# Reshaping a minibinder for a LysM domain-containing protein

The target is a LysM domain-containing protein from Nectriaceae.

Target sequence: MFSWVQLSLIGLALVSSAIAADECQPSTWRARVMETGGINCRFSTKTGSKIDSETCATIAKEYEITVDTFYELNPRLKGDCKNILPNIRYCVEGFPEPIRAYNGLCGPPHSNATCVGTDKQCCNKNTWMCGDTEDDCHVNCYEGNCY

Starting minibinder: QMTLYERVKKRFPNAVIYKEYGKYRFYLALNDGSGVIFEFEFDDISDEELEEMKEEYEEILRRRR

Predicted starting complex, target first:
Amino acid sequence: MFSWVQLSLIGLALVSSAIAADECQPSTWRARVMETGGINCRFSTKTGSKIDSETCATIAKEYEITVDTFYELNPRLKGDCKNILPNIRYCVEGFPEPIRAYNGLCGPPHSNATCVGTDKQCCNKNTWMCGDTEDDCHVNCYEGNCY
Amino acid sequence: QMTLYERVKKRFPNAVIYKEYGKYRFYLALNDGSGVIFEFEFDDISDEELEEMKEEYEEILRRRR
């Protein structure tokens, strides 16, 4: 009689390990890893089972964006709607993740890395380093949390 | 009584919390030029939940070394 006791343990394990993490866990917060150049997607739509070369333009029109914006929000399409897949979510509203100056080096000499979202929020145009002083954030602020 | 921003900053000194698309968000750097975005809807997020976020962040760091 191997039956319901094993199923109970298997069910708890499945809920705890795979499905429970996504479906049963009462999460009020989310985390996700964002690569440089990745997309911070606010809203996505799912393609149907029937797709063709016009699907990207149709989606873009429906969500009032350009096809070029749709490709920017979905880099895996590589600017070519032939790469679109059925039953897959694609982003229709969002923004690309910028290069962030985690090493403290910002601005044009450093691939236009931004200080926003790092420890020191202001890019100084004399040093091209992130800082948090009045010189960094006001007098010589190139970008970031300038005032 | 500490504000939401103070409670986040205490645990994540490098974080800048902001509100976007109706959600609170903050971004934490990883060593390879990527980052982790934490988001939640309400400002009554508990200290226990913030500790969970810290544990998740540390686990992500370990996995990417």

Every structure and binding effect here comes from computation rather than measurement.

## E20Y/F40L

Two swaps on the binder's strands exchange an acid for tyrosine and an aromatic ring for leucine. The starting design has no reliable placement on the target, so the old contacts are unknown. Is this mutant a better binder?

No, the two are predicted to be on par. The mutant's placement is also uncertain, and we keep the start.

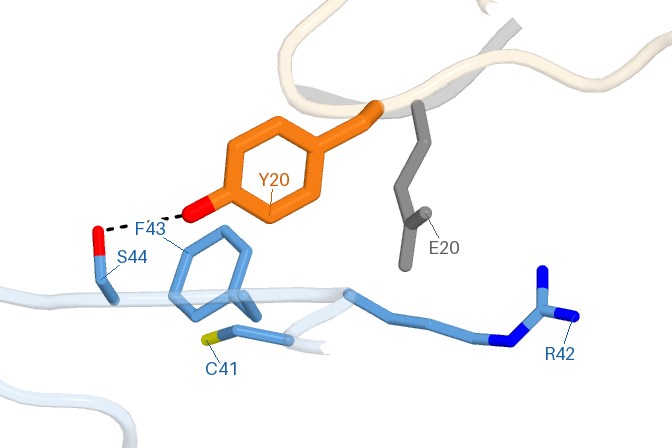
E20Y with the old binder overlaid on the new pose: old side chain gray, new one orange, and target C41, R42, F43 and S44 blue. Only one of the repeated predictions is pictured each time, with dashes for its possible hydrogen bonds; the text goes by what most predictions agree on, which may be fewer bonds.

## V16I/K23L/Y27P/E39A

Binder V16 sits in a loop, K23 and Y27 on the second strand, and E39 on the third, all without known partners. How does this mutant compare with the start?

It is predicted to bind more weakly. Proline can disrupt a strand, but there are no trustworthy contacts to explain the result.

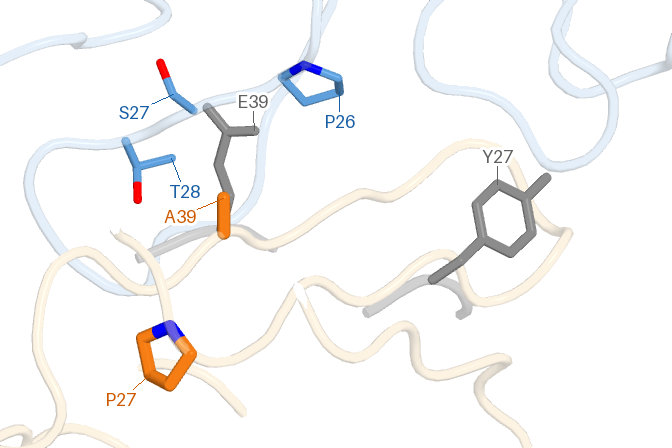
E39A and Y27P with target P26, S27 and T28, the old binder overlaid on the new pose.

## E41K/E52Y

The binder gives up two acids with unknown contacts, one in a loop and one on its second helix. Is that positive, negative or null for affinity?

Negative, by prediction. Neither design docks convincingly, so the cause stays open.

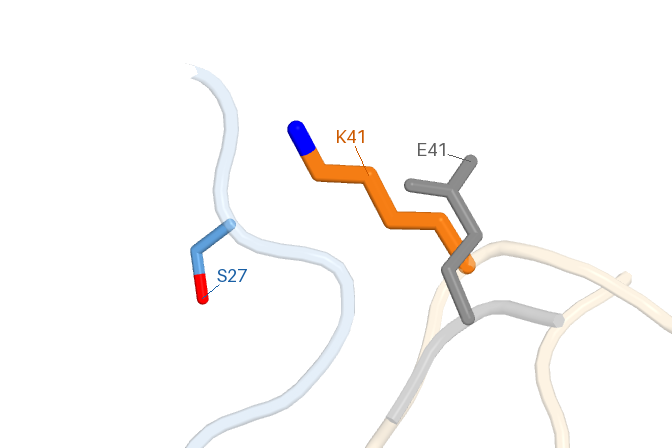
E41K with target S27.

## K23L/A29P

Both swaps fall on the binder's second strand, whose partners are still unknown. Are they tolerated without loss of affinity?

Yes, and predicted affinity even improves, making this the best design so far. A credible complex emerges, with binder L23 grazing target R42 and F95, while P29 has no consistent partner. Removing a positive charge near an arginine may help, and proline may stiffen the backbone, but neither effect is isolated.

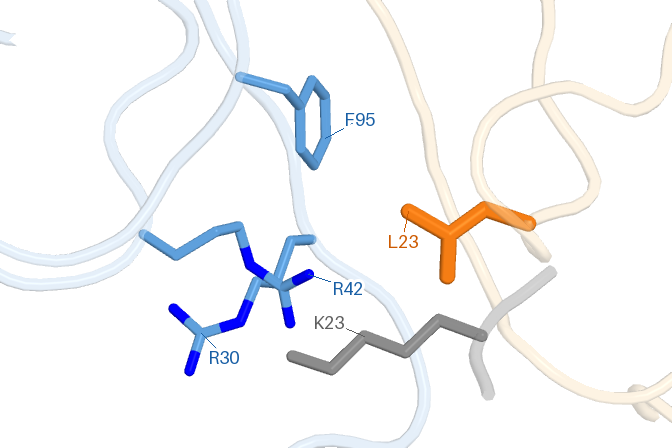
K23L with target R30, R42 and F95.

## I17Y/E20D/S34Y/V36E

In this complex, binder loop residue I17 has no steady partner, and first-strand E20 forms a salt bridge with target R100 near target E97. On the third strand, S34 rests against target E35, and V36 skims target A31, R32 and V33. True or false: these swaps cost binding?

True, and the predicted loss is large, with no dependable placement left. The shorter aspartate may miss the salt bridge, and glutamate may sit poorly beside nonpolar target residues.

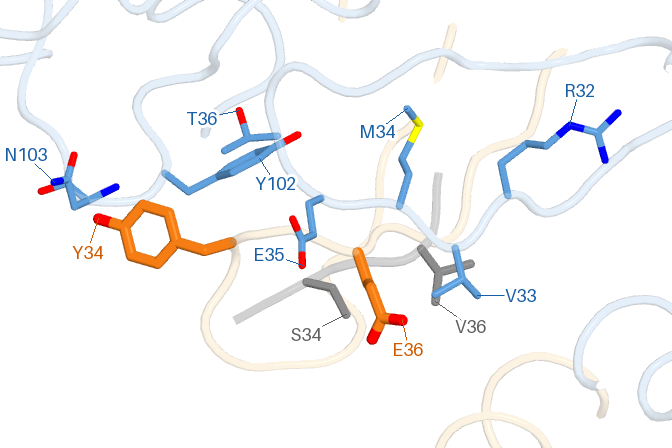
S34Y and V36E overlaid on the earlier pose, with target residues including R32, V33 and E35.

## Y21K/V36I

Binder loop residue Y21 leans on target F95 and hydrogen-bonds to the backbone of target P96, while binder V36 only brushes the target strand. Is this pair a gain in affinity?

Yes, modelled affinity improves, and both swaps carry forward. Binder K21 still contacts F95, and I36 settles against target A31, perhaps because its extra carbon fills a gap. Elsewhere, binder I17 gains a backbone hydrogen bond to target Q121, and binder Y18 reaches target V116.

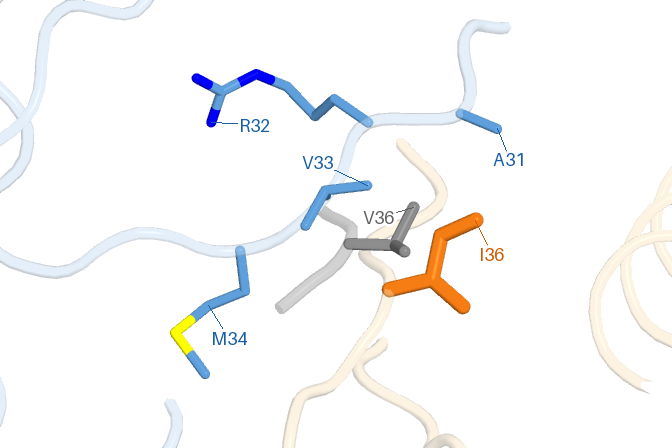
V36I with target A31, R32, V33 and M34.

## I17K/R25L/F40L/E56L

Binder I17 makes that bond to Q121, and second-strand R25 pairs with target E97, though close to target R32 and R100. Strand residue F40 and helix residue E56 both press against target W29. Does this mutant beat the best design so far?

No, it is predicted to be a far poorer binder, without a settled position. Losing a salt bridge while disturbing the tryptophan's neighbours is a plausible cause.

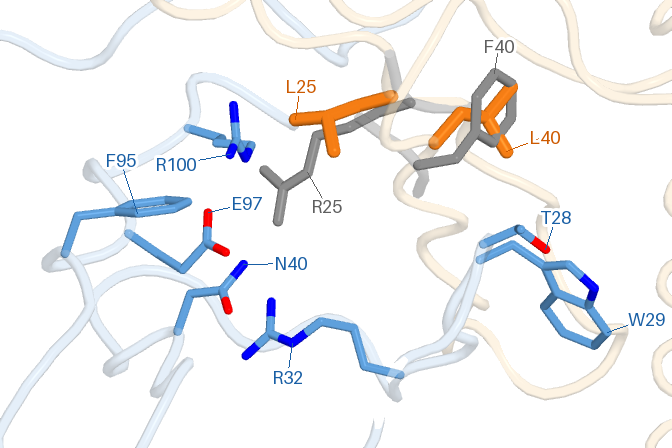
R25L and F40L overlaid on the earlier pose, with target residues including W29, E97 and R100.

## Y18F/G33K

Binder Y18, on the first strand, lies against target R100, V116 and G117, while loop residue G33 has no regular partner. How does this mutant bind by comparison?

About the same, in the prediction, so it is set aside. F18 keeps the ring's contacts, suggesting the hydroxyl is dispensable. The backbone of binder K33 bonds to that of target T36, but the bond to target Q121 disappears, so gains and losses may cancel.

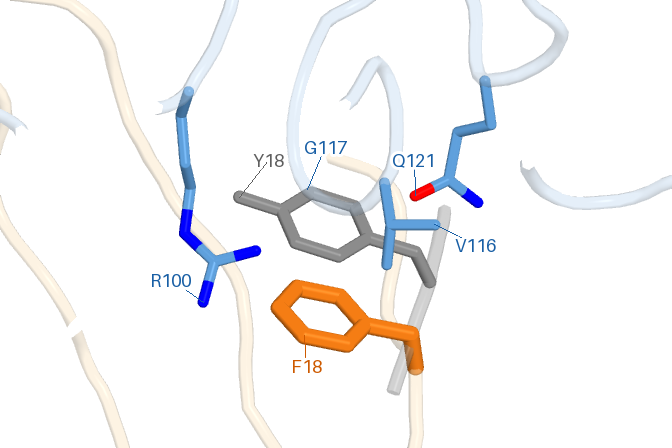
Y18F with target R100, V116, G117 and Q121.

## Y18F/I37V

The same ring swap now accompanies a trim of binder I37, which pairs backbones with target R32 and rests on target M34. Positive, negative or null?

Negative for predicted affinity. Both positions keep their partners, so the contacts explain little, though valine may cover M34 less fully.

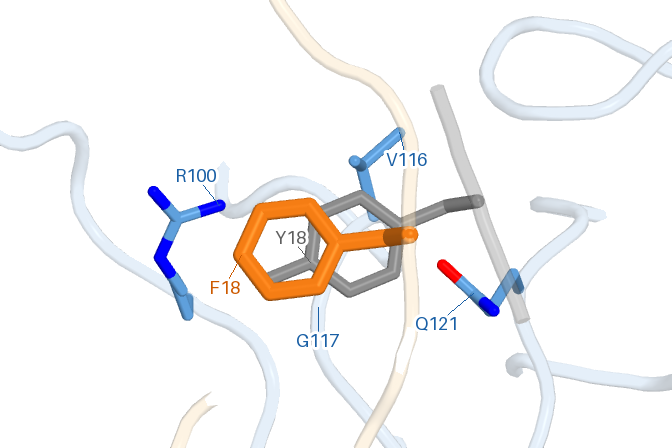
Y18F alongside target R100, V116, G117 and Q121.

## I37V/E52R

That trim beside target M34 is joined by a charge reversal at binder E52, which touches and hydrogen-bonds to target W29. Is the pair tolerated?

No, predicted affinity falls sharply, and the complex becomes uncertain. Arginine cannot accept a hydrogen bond from tryptophan as glutamate can, which may add to any cost of the trim.

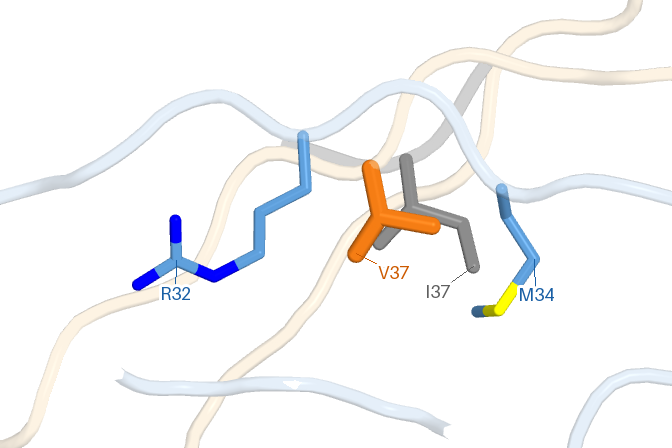
I37V with target R32 and M34.

## K21N/M53F

Binder K21 lies against target F95, and M53, on the second helix, against target W29. True or false: this mutant gives up some binding?

True, a great deal by prediction, and it no longer docks reliably. A rigid ring may crowd W29 where flexible methionine fits, and asparagine lacks lysine's long hydrocarbon stem.

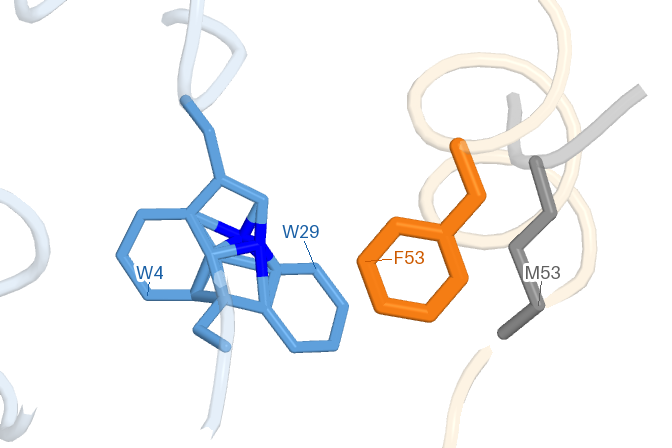
M53F with target W4 and W29.

## Y5F/R11Y/I37V/F38Y

Binder Y5 and R11, on the first helix, make no lasting target contact. Its I37 meets target R32 and M34, and its F38 meets target W29 and A31. Do these swaps raise affinity?

No, they reduce modelled affinity. V37 and Y38 keep those partners, but binder E52 lets go of W29. The added hydroxyl or shortened side chain may shift the fit.

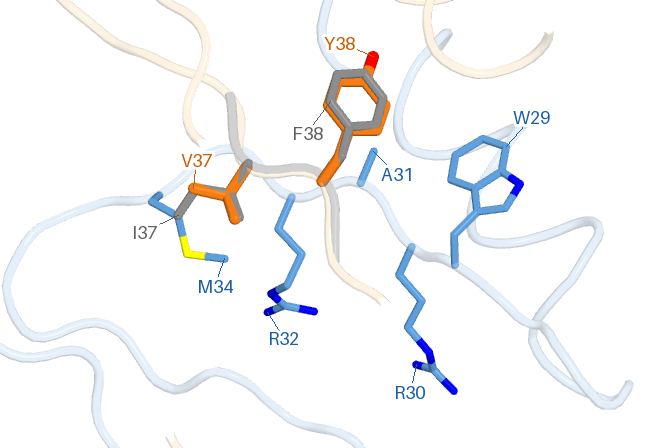
I37V and F38Y with target residues including W29, A31 and M34, the old binder overlaid on the new pose.

## Y18M/R25N

Binder Y18 covers target R100, V116 and G117, and binder R25 bridges to target E97. Does replacing both make a better binder?

No, the prediction is a much poorer one, with no clear placement. Removing the flat ring and the salt bridge together probably undermines this side of the interface.

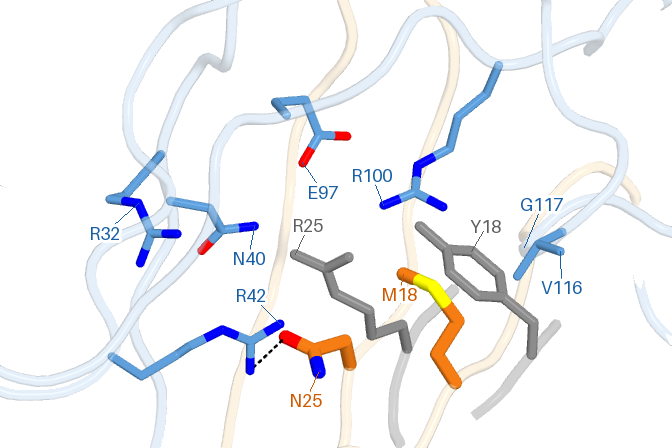
Y18M and R25N with target residues including E97, R100, V116 and G117.

## Y18F/Y27I/G33K/I37V

Binder Y27 and I37 both touch target M34, Y18 covers the patch around target V116, and G33 has no steady partner. How does this mutant compare?

It is predicted to bind far more tightly and becomes the best design so far. Binder I27 nestles against target R100, Y102 and G117, while F18 keeps V116 and G117, and V37 keeps M34. New backbone hydrogen bonds join binder K33 to target T36 and binder D32 to target N103.

The other three swaps bring no gain in earlier mutants, which points toward Y27I: a compact side chain may let the surfaces close together. It is never tested alone, however, so the credit belongs to the combination.

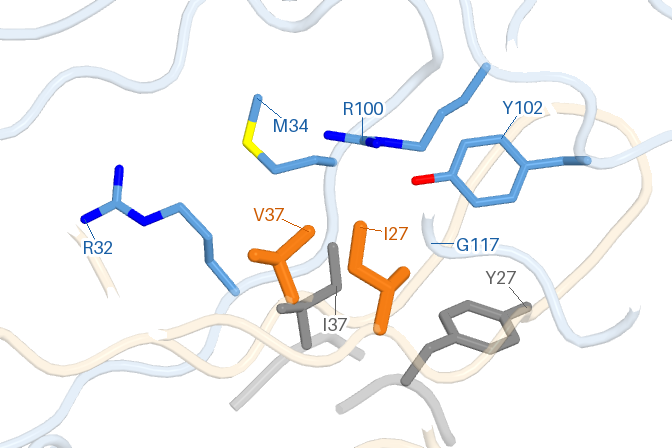
I37V and Y27I with target R32, M34, R100, Y102 and G117.

## I27Y/E56I

Tyrosine returns where binder I27 meets target R100, Y102 and G117, and isoleucine replaces binder E56 beside target W29. Is the effect positive, negative or null?

Strongly negative, as computed. Y27 hydrogen-bonds to target E97 and R100, and I56 still touches W29, but the backbone bond to target N103 is lost. The larger ring may prop the surfaces apart despite its new bonds, though E56I could contribute.

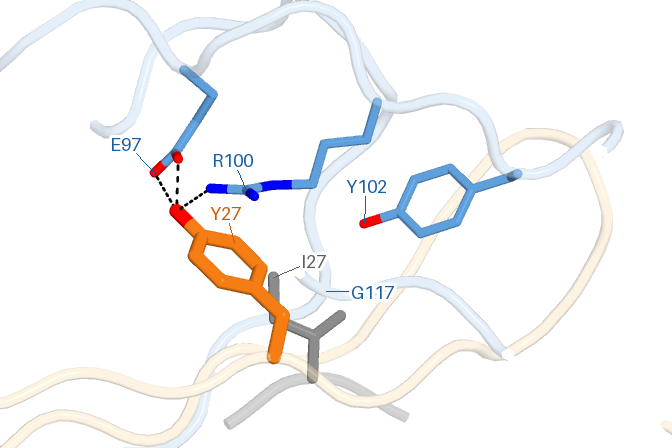
I27Y with target E97, R100, Y102 and G117.

## F18Y/D32T

Binder F18 sits on target V116 and G117, and loop residue D32 pairs backbones with target N103. Can both change without losing affinity?

No, predicted affinity drops steeply. Y18 merely grazes target R100, and T32 touches N103 without the backbone bond. Binder I27 also loses G117, suggesting that this whole region loosens.

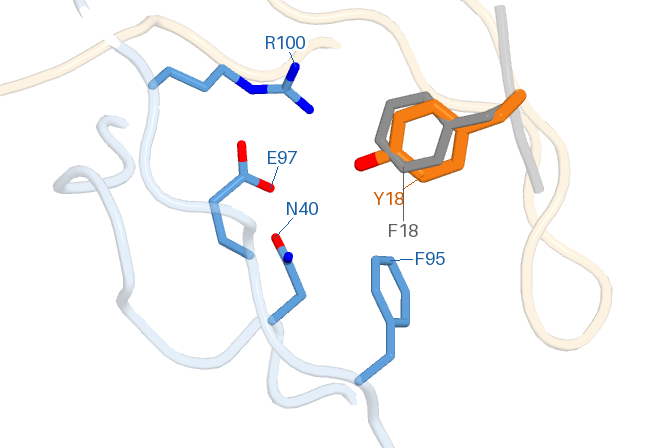
F18Y with target N40, F95, E97 and R100, the old binder overlaid on the new pose.

## M2L/F18Y/V37L/E59R

Binder loop residue M2 and helix residue E59 lack steady partners. F18 meets target V116 and G117, and V37 meets target R32 and M34. True or false: these swaps cost binding?

True, and heavily, according to the prediction. L37 keeps its partners, but Y18 trades its packing for a hydrogen bond to target R100, and the backbone bond to target N103 breaks again. The hydroxyl, seemingly harmless alongside binder Y27, may not suit the fit with I27, though no mutant isolates it.

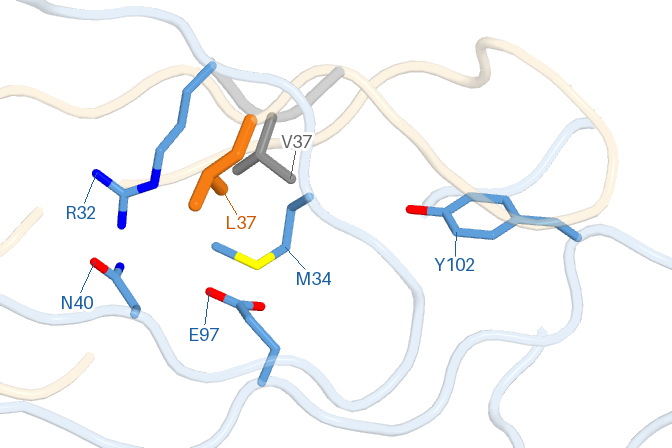
V37L with target R32, M34, N40, E97 and Y102.

## What the target wants

The best design overall carries Y18F/Y21K/K23L/Y27I/A29P/G33K/V36I/I37V. It is predicted to bind far better than the start, with a confidently modelled interface.

Final sequence: QMTLYERVKKRFPNAVIFKEKGLYRFILPLNDKSGIVFEFEFDDISDEELEEMKEEYEEILRRRR

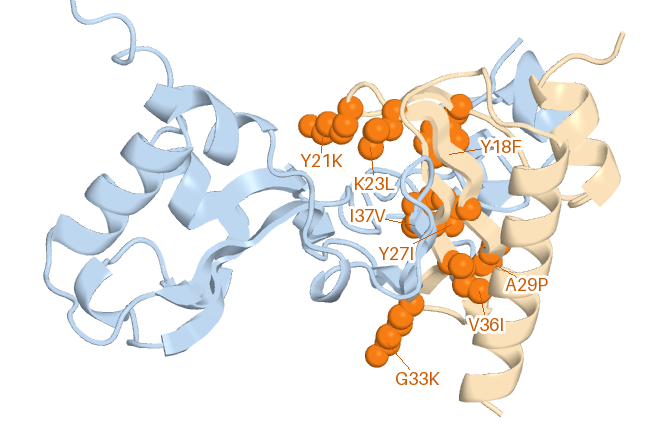
The final complex, with the target pale blue, the binder pale orange and side chains that differ from the start as orange spheres.

The predictions favor a binder that pairs backbones with the target's strand: binder K33, G35, V37 and E39 bond to target T36, M34, R32 and R30, respectively. They also favor surrounding target W29 with aromatic F38 and F40, flexible M53, and glutamates at binder positions 49, 52 and 56.

Around target Y102, V116 and G117, the preference is for compact, nonpolar I27 together with the plain ring of F18, while binder D32 holds target N103. Valine at binder position 37 is favored only in that combination. Binder K21 and L23 offer hydrocarbon to target F95, and complementary charges pair binder E20 with target R100, R25 with target E97, and E39 and E41 with target R42.

Although these lessons come from combined swaps, the predictions argue against removing the binder's charge at 25, placing an acid at 36, reversing the charge at 52, putting a ring at 53, or restoring tyrosine at 18 or 27 in the final design.